Reshaping a nanobody against an XRE family transcriptional regulator

The target was an XRE family transcriptional regulator from Alteromonadales, possibly a single domain of the full protein: MQVKSFFTERLKQARQSMKISQKDLGIKIGIDPGSASGRMNHYETGRHMPDIAILKKMATELNVPVNYFFCESEESATLACLIDKLDENGKRKLIQLLQAK

The starting binder was a nanobody of 124 residues: QVQLQESGGGLVQAGESLRLSCAASGGTSSISAMGWFRQAPGKEREFVASINLLLERTYAMDFVKGRFTISRDNSKNTLYLQMNSLKPEDTAVYYCAATEKVRFGLDEKSAEYWGQGTQVTVSS

The site was mostly helical. On the target, Gln13, Ala14, Gln16 and Ser17 formed one helical stretch, with Lys19 in the loop just beyond. Val64, in another loop, and the helical Tyr68 led toward a second stretch that included Glu74, Glu75, Ala77, Thr78, Cys81, Leu82 and Lys85. Residues are numbered sequentially along each chain, with no antibody numbering scheme.

The starting nanobody met this surface with two loops. In CDR2, Leu55 lay against the target's Thr78, Cys81 and Leu82, Arg57 hydrogen-bonded to Ser17 and the backbone of Leu62, and Tyr59 rested on Gln13 and Ser17. In CDR3, Val102 touched the target's Glu75 and Thr78, Arg103 leaned on Glu74, and Phe104 sat against Gln13, Tyr68 and Ala77.

All the structures and binding outcomes here came from computation, and none was measured. Each design was made from the current lead, initially the starting nanobody, and compared with it. Mutated residues always belong to the nanobody, and the residues they contact belong to the target.

The first design put glutamine in place of Phe104 in CDR3, and computed binding went down. The phenylalanine ring had packed against Gln13, Tyr68 and Ala77 while its backbone hydrogen-bonded to Glu74. The mutant could not be placed reliably on the target, so its contacts were unknown. A flexible, polar amide is probably a poor substitute for a broad ring beside a tyrosine and an alanine. The mutation was dropped.

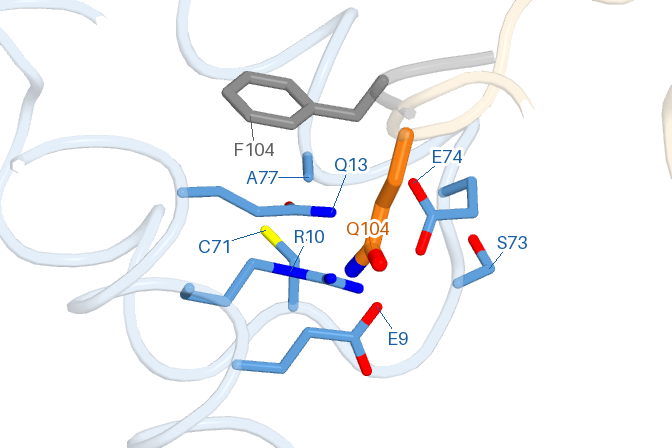
Glutamine in place of Phe104, overlaid on the earlier design's pose, with the old side chain in gray, the new one in orange and target residues, including Gln13, Glu74 and Ala77, in blue. Here and below, any dashes link polar atoms that lie close in one sampled model; a bond that most other predictions lack is treated as absent in the text.

Arginine in place of Leu55 in CDR2, together with leucine in place of Phe104, underperformed in silico. Leu55 had covered the largely nonpolar patch of Thr78, Cys81 and Leu82, where a charged group would be costly to bury. Leucine at 104 kept the greasy character but gave up the flat ring that had met Tyr68. Either mutation could have been responsible, and no trustworthy model of the complex emerged to separate them. Neither was kept.

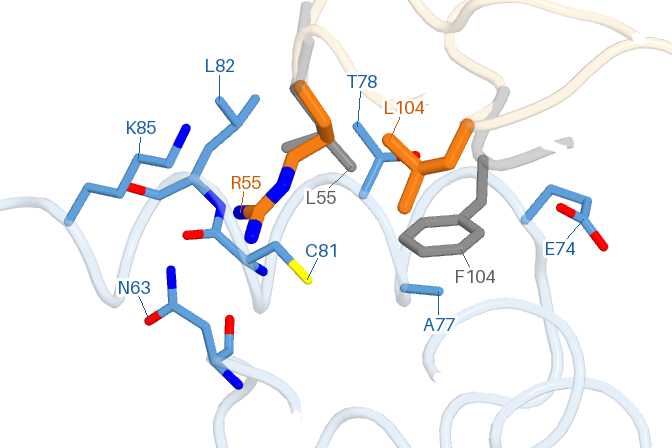
Arginine in place of Leu55 and leucine in place of Phe104, overlaid on the earlier pose near the target's Glu74, Ala77, Thr78, Cys81 and Leu82.

With valine in place of Leu54 in CDR2, predicted affinity was lower. The leucine had only grazed Thr78 and Leu82, and the mutant's position on the target was uncertain. Such light contact hardly explained the loss, though a shorter side chain that branches close to the backbone might have altered the loop next to Leu55. The starting nanobody remained the current lead.

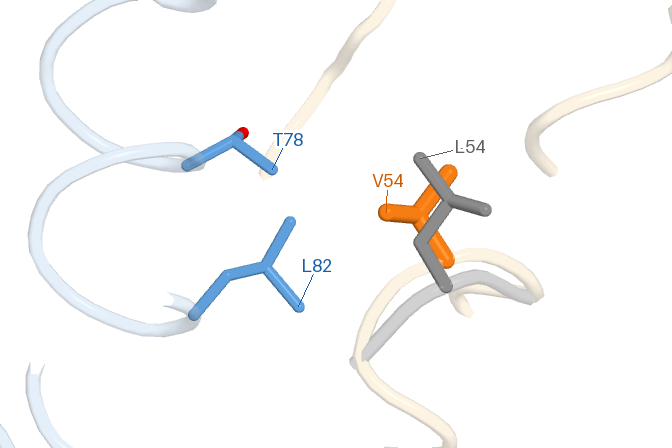
Valine in place of Leu54, with the target's Thr78 and Leu82.

Tryptophan in place of Arg57 in CDR2 raised computed binding. Where arginine had hydrogen-bonded to Ser17 and the backbone of Leu62, the indole ring packed against Ala14, Ser17, Val64, Tyr68 and Cys81. Its neighbors gained contacts too: the nanobody's Thr58 hydrogen-bonded to Lys19, and Tyr59 hydrogen-bonded to the backbone of Gln13 and packed against Gln16.

This part of the target was mostly nonpolar, and burying it under a large, rigid ring was apparently worth more than the arginine's hydrogen bonds, which had to compete with water. The design became the current lead.

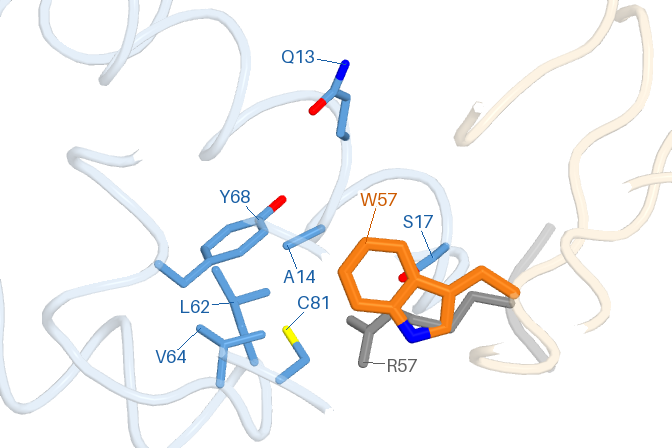
Tryptophan in place of Arg57, among the target's Ala14, Ser17, Leu62, Val64, Tyr68 and Cys81.

Glycine in place of Asn52 and valine in place of Leu54, both in CDR2, were predicted to be very harmful as a pair. In the current lead, Asn52 brushed Thr78 and Leu54 packed against it. The mutant gave no dependable binding arrangement. Both mutations removed atoms near that threonine, and glycine may also have loosened the loop. Valine had already underperformed alone, but in a different background, so the share due to glycine was unclear. Both were discarded.

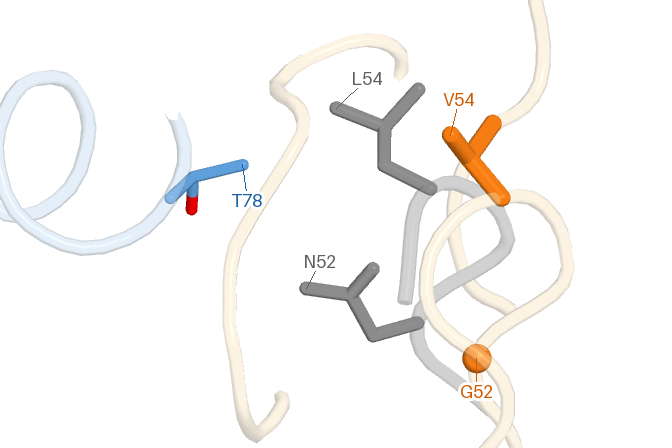
Glycine in place of Asn52 and valine in place of Leu54, beside the target's Thr78.

Computed binding went down with phenylalanine in place of Tyr59 in CDR2. Tyrosine had hydrogen-bonded to the backbone of Gln13 and packed against Gln16 and Ser17, whereas phenylalanine kept only the contact with Gln16. The two side chains differ by a single hydroxyl, which suggested that this group helped anchor the ring against a polar stretch of helix. Tyr59 stayed.

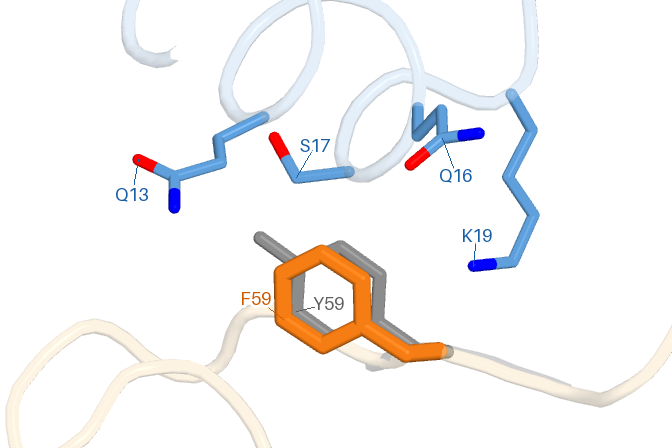
Phenylalanine in place of Tyr59, with the target's Gln13, Gln16, Ser17 and Lys19.

Phenylalanine in place of Trp57 made predicted affinity much lower. Tryptophan had spanned the surface from Ala14 and Ser17 across Val64 and Tyr68 to Cys81, and without it the complex could not be modelled with confidence. A single ring was probably too small to bridge these separate segments of the target. Being aromatic did not seem to be enough, and Trp57 was retained.

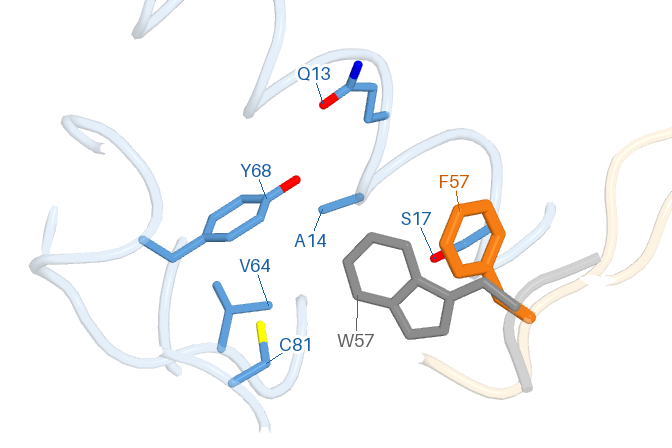
Phenylalanine in place of Trp57, overlaid on the earlier pose with the target's Ala14, Ser17, Val64, Tyr68 and Cys81.

Isoleucine in place of Leu55 underperformed by a wide margin in silico. Leucine's contacts with Thr78, Cys81 and Leu82 gave way to a model too uncertain to interpret. The two residues are isomers with similar hydrophobicity, so shape was the likely issue. Isoleucine branches nearer the backbone, which could change both its reach and the conformation of the loop. The current lead was unchanged.

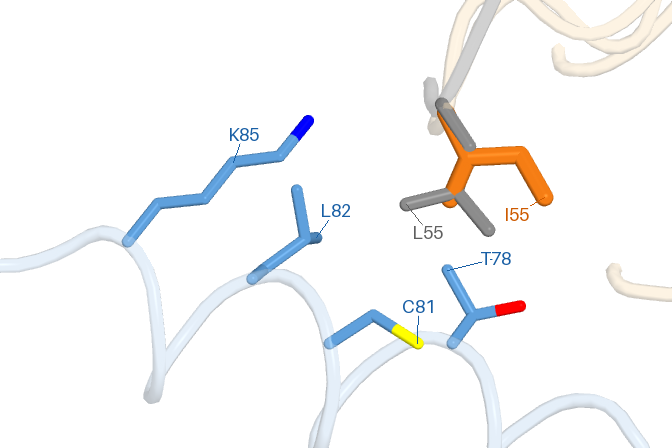
Isoleucine in place of Leu55, overlaid on the earlier pose next to the target's Thr78, Cys81, Leu82 and Lys85.

When tyrosine went in place of Leu55, computed binding fell steeply. No reliable placement was found for this mutant either. A long, flat ring with a polar tip may not have fitted where the compact leucine met Thr78, Cys81 and Leu82. Together with the arginine and isoleucine designs, this pointed to a spot that was selective about shape as well as polarity. Leu55 stayed.

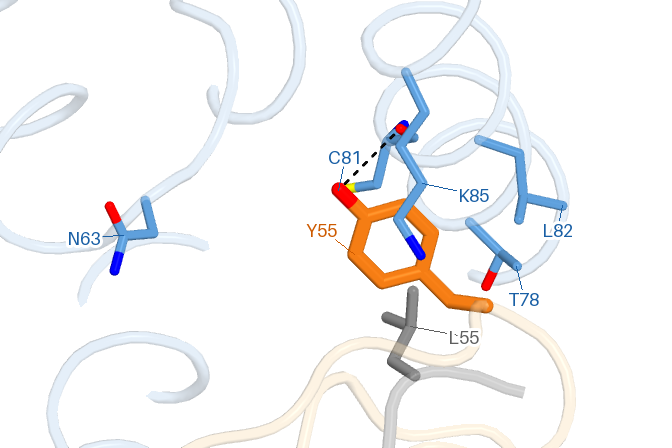
Tyrosine in place of Leu55, with the target's Asn63, Thr78, Cys81, Leu82 and Lys85.

Leucine in place of Ile31 in CDR1, combined with glutamine in place of Asn52, outperformed the current lead in silico. Position 31 had no consistent contact with the target before or after. At position 52, the asparagine had only skimmed Thr78, while glutamine, longer by one methylene, formed a hydrogen bond to it. That bond was a plausible source of the gain, but neither mutation was tested alone, and Leu31 could have acted indirectly. Both were carried into the new lead.

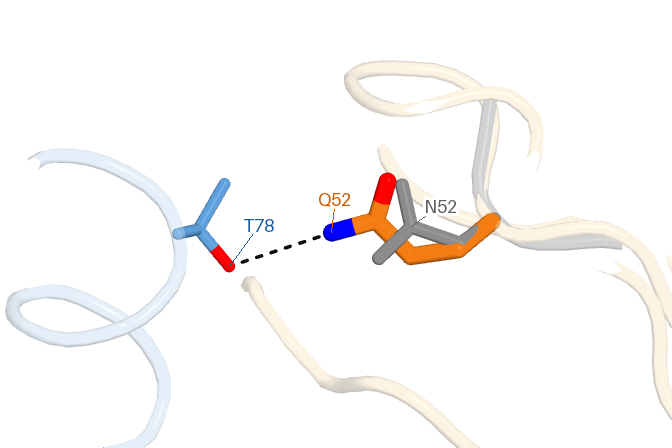
Glutamine in place of Asn52, next to the target's Thr78.

Tyrosine in place of Ser32 in CDR1 was predicted to be strongly harmful. The serine had made no lasting contact with the target, and the mutant had no well-defined position on it. A bulky ring might have disturbed the neighboring loops, but the contacts offered no explanation. The mutation was set aside.

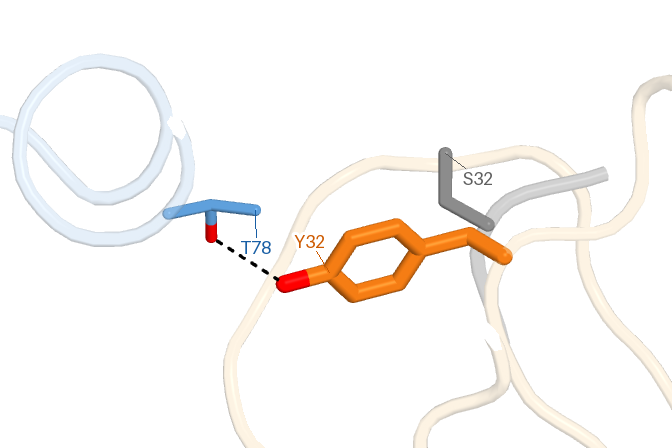
Tyrosine in place of Ser32, with the target's Thr78.

Predicted affinity was higher with lysine in place of Gly105 in CDR3. Glycine had made glancing contact with Glu74, and lysine made no persistent contact at all, although the nanobody's Val102 now packed against Glu74. Replacing glycine may have stiffened the loop beside Phe104, or the positive charge may have suited the target's nearby Glu74 and Glu75. No salt bridge appeared, so both ideas remained inferences. This design became the current lead.

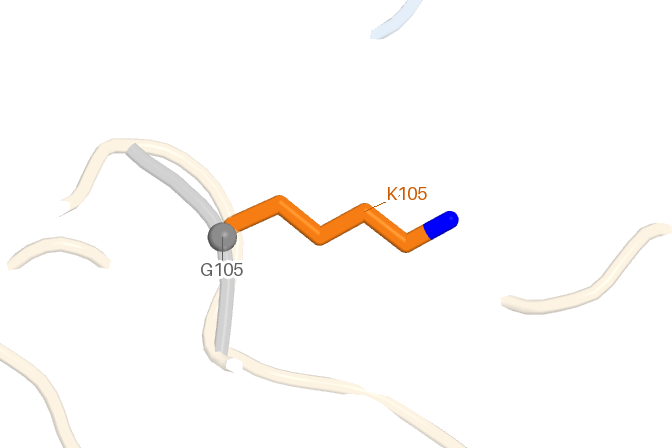
Lysine in place of Gly105, with no target residue near enough to be drawn.

Isoleucine in place of Leu55 together with phenylalanine in place of Tyr59 sent computed binding far down. Ile55 held on to Leu82 but lost Thr78 and Cys81. Phe59 still packed against Gln13, Gln16 and Ser17, but lacked the hydrogen bond to the Gln13 backbone, and Val102 lost its contact with Glu74. Each mutation had underperformed alone in an earlier lead, and this model supported the idea that leucine's shape and tyrosine's hydroxyl both mattered. Neither was adopted.

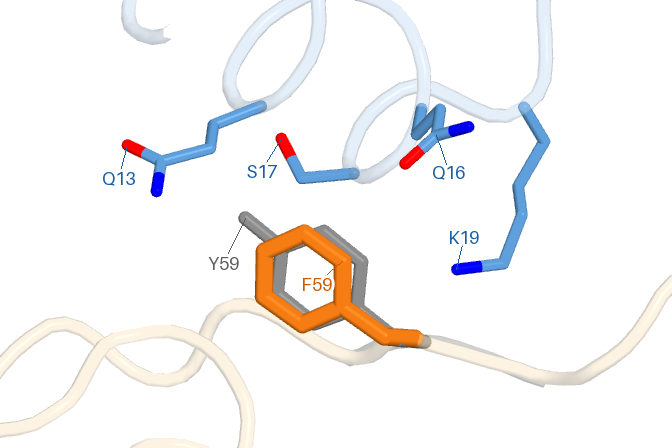
Phenylalanine in place of Tyr59, alongside the target's Gln13, Gln16, Ser17 and Lys19.

Isoleucine in place of Val102 in CDR3 was predicted to be harmless, though no help. Valine had packed against Glu74, Glu75 and Thr78, and isoleucine kept Glu75 and Thr78. Both side chains are nonpolar and branch at the same carbon, and the position seemed to have room for the extra carbon without rewarding it. The current lead kept valine.

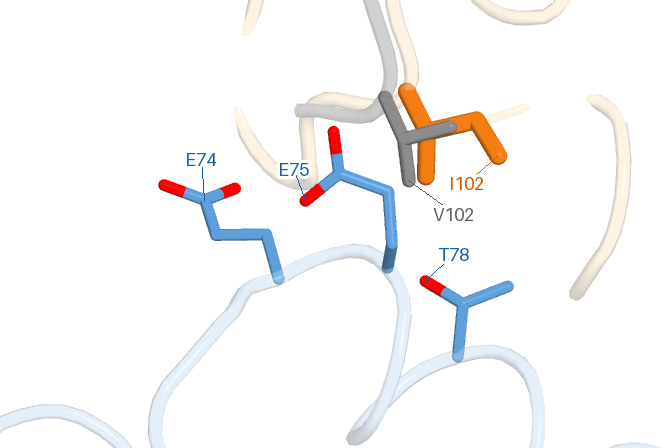
Isoleucine in place of Val102, with the target's Glu74, Glu75 and Thr78.

Tyrosine in place of Ser32, now in the lead carrying Lys105, left computed binding about level. Neither side chain made steady contact with the target. Elsewhere, Trp57 gained contact with Gln13 and the backbone of Thr58 hydrogen-bonded to Ser17, while Leu54 lost Thr78. The same mutation had been predicted to be very harmful before Lys105 arrived, so its effect may have depended on the background, or the earlier result may have reflected an uncertain model. It was not carried forward.

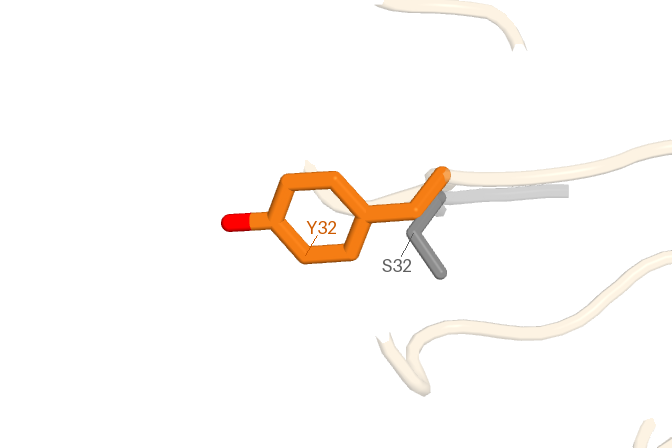
Tyrosine in place of Ser32, with no target residue close enough to show.

With serine in place of Lys109 in CDR3, predicted affinity was essentially unchanged. Neither residue engaged the target in a sustained way, which fitted the indifference to losing a positive charge here. The contact between Val102 and Glu74 disappeared at no evident cost. Lys109 stayed.

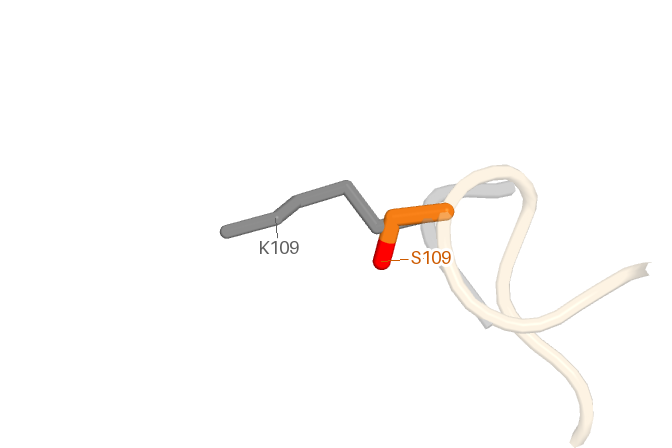
Serine in place of Lys109, with no target residue within drawing range.

Aspartate in place of Glu112 in CDR3 performed on a par with the current lead in silico. The mutation shortened an acidic side chain that had no regular contact with the target, and aspartate made none either. Val102 again lost Glu74, suggesting that this contact was marginal and unlikely to explain the gain from Lys105. The current lead stood.

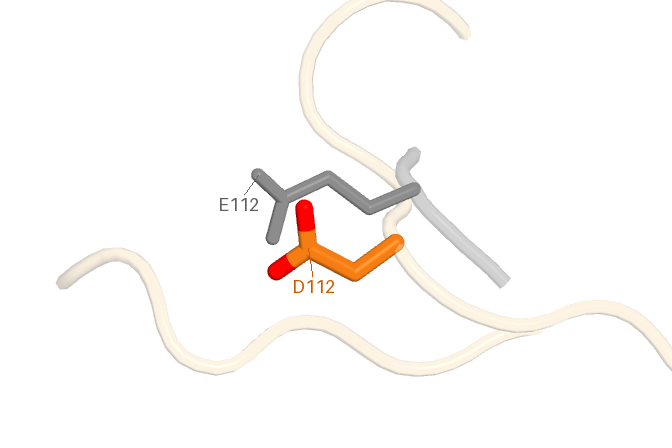
Aspartate in place of Glu112, with no target residue close enough to appear.

The best design overall was the one that introduced Lys105, and it also carried Leu31, Gln52 and Trp57. Its predicted binding was far better than that of the starting nanobody, although the modelled interface was only moderately confident and real binding remained unknown.

Its sequence was: QVQLQESGGGLVQAGESLRLSCAASGGTSSLSAMGWFRQAPGKEREFVASIQLLLEWTYAMDFVKGRFTISRDNSKNTLYLQMNSLKPEDTAVYYCAATEKVRFKLDEKSAEYWGQGTQVTVSS

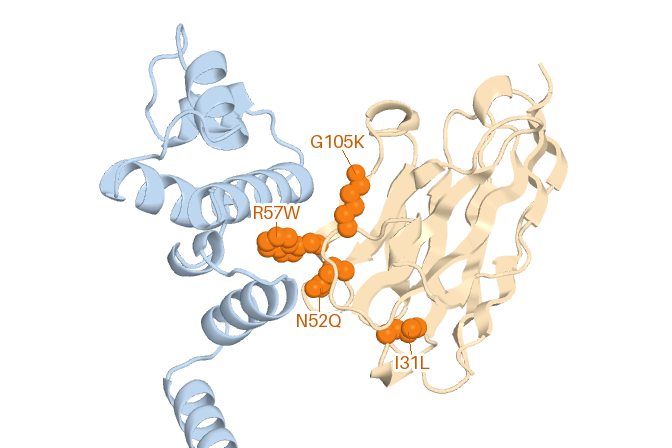
The whole final complex, with the target in pale blue, the nanobody in pale orange and the side chains that differ from the start as orange spheres.

Against this target, the predictions favored a nonpolar core supplied mainly by CDR2. They preferred the large ring of tryptophan at 57, covering the target's Ala14, Ser17, Val64, Tyr68 and Cys81, and the particular shape of leucine at 55, against Thr78, Cys81 and Leu82. Leucine at 54 added contact with Thr78. From CDR3, they favored phenylalanine at 104, against Gln13, Tyr68, Glu74 and Ala77, and accepted either valine or isoleucine at 102.

Around that core, the favored designs placed hydrogen-bonding groups: Tyr59 to the backbone of the target's Gln13, Thr58 to Lys19, and Gln52 to Thr78, although Gln52 was only tested alongside Leu31. Lysine was preferred to glycine at 105 despite making no steady contact, while the mutations at 109 and 112 made little difference.

The predictions argued against a smaller ring or a return to arginine at 57, isoleucine or tyrosine at 55, valine at 54, glutamine at 104 and removal of the hydroxyl at 59. Arginine at 55, leucine at 104 and glycine at 52 appeared only in pairs that underperformed, and tyrosine at 32 was neutral at best. At the core positions, even substitutions that looked conservative lowered computed binding.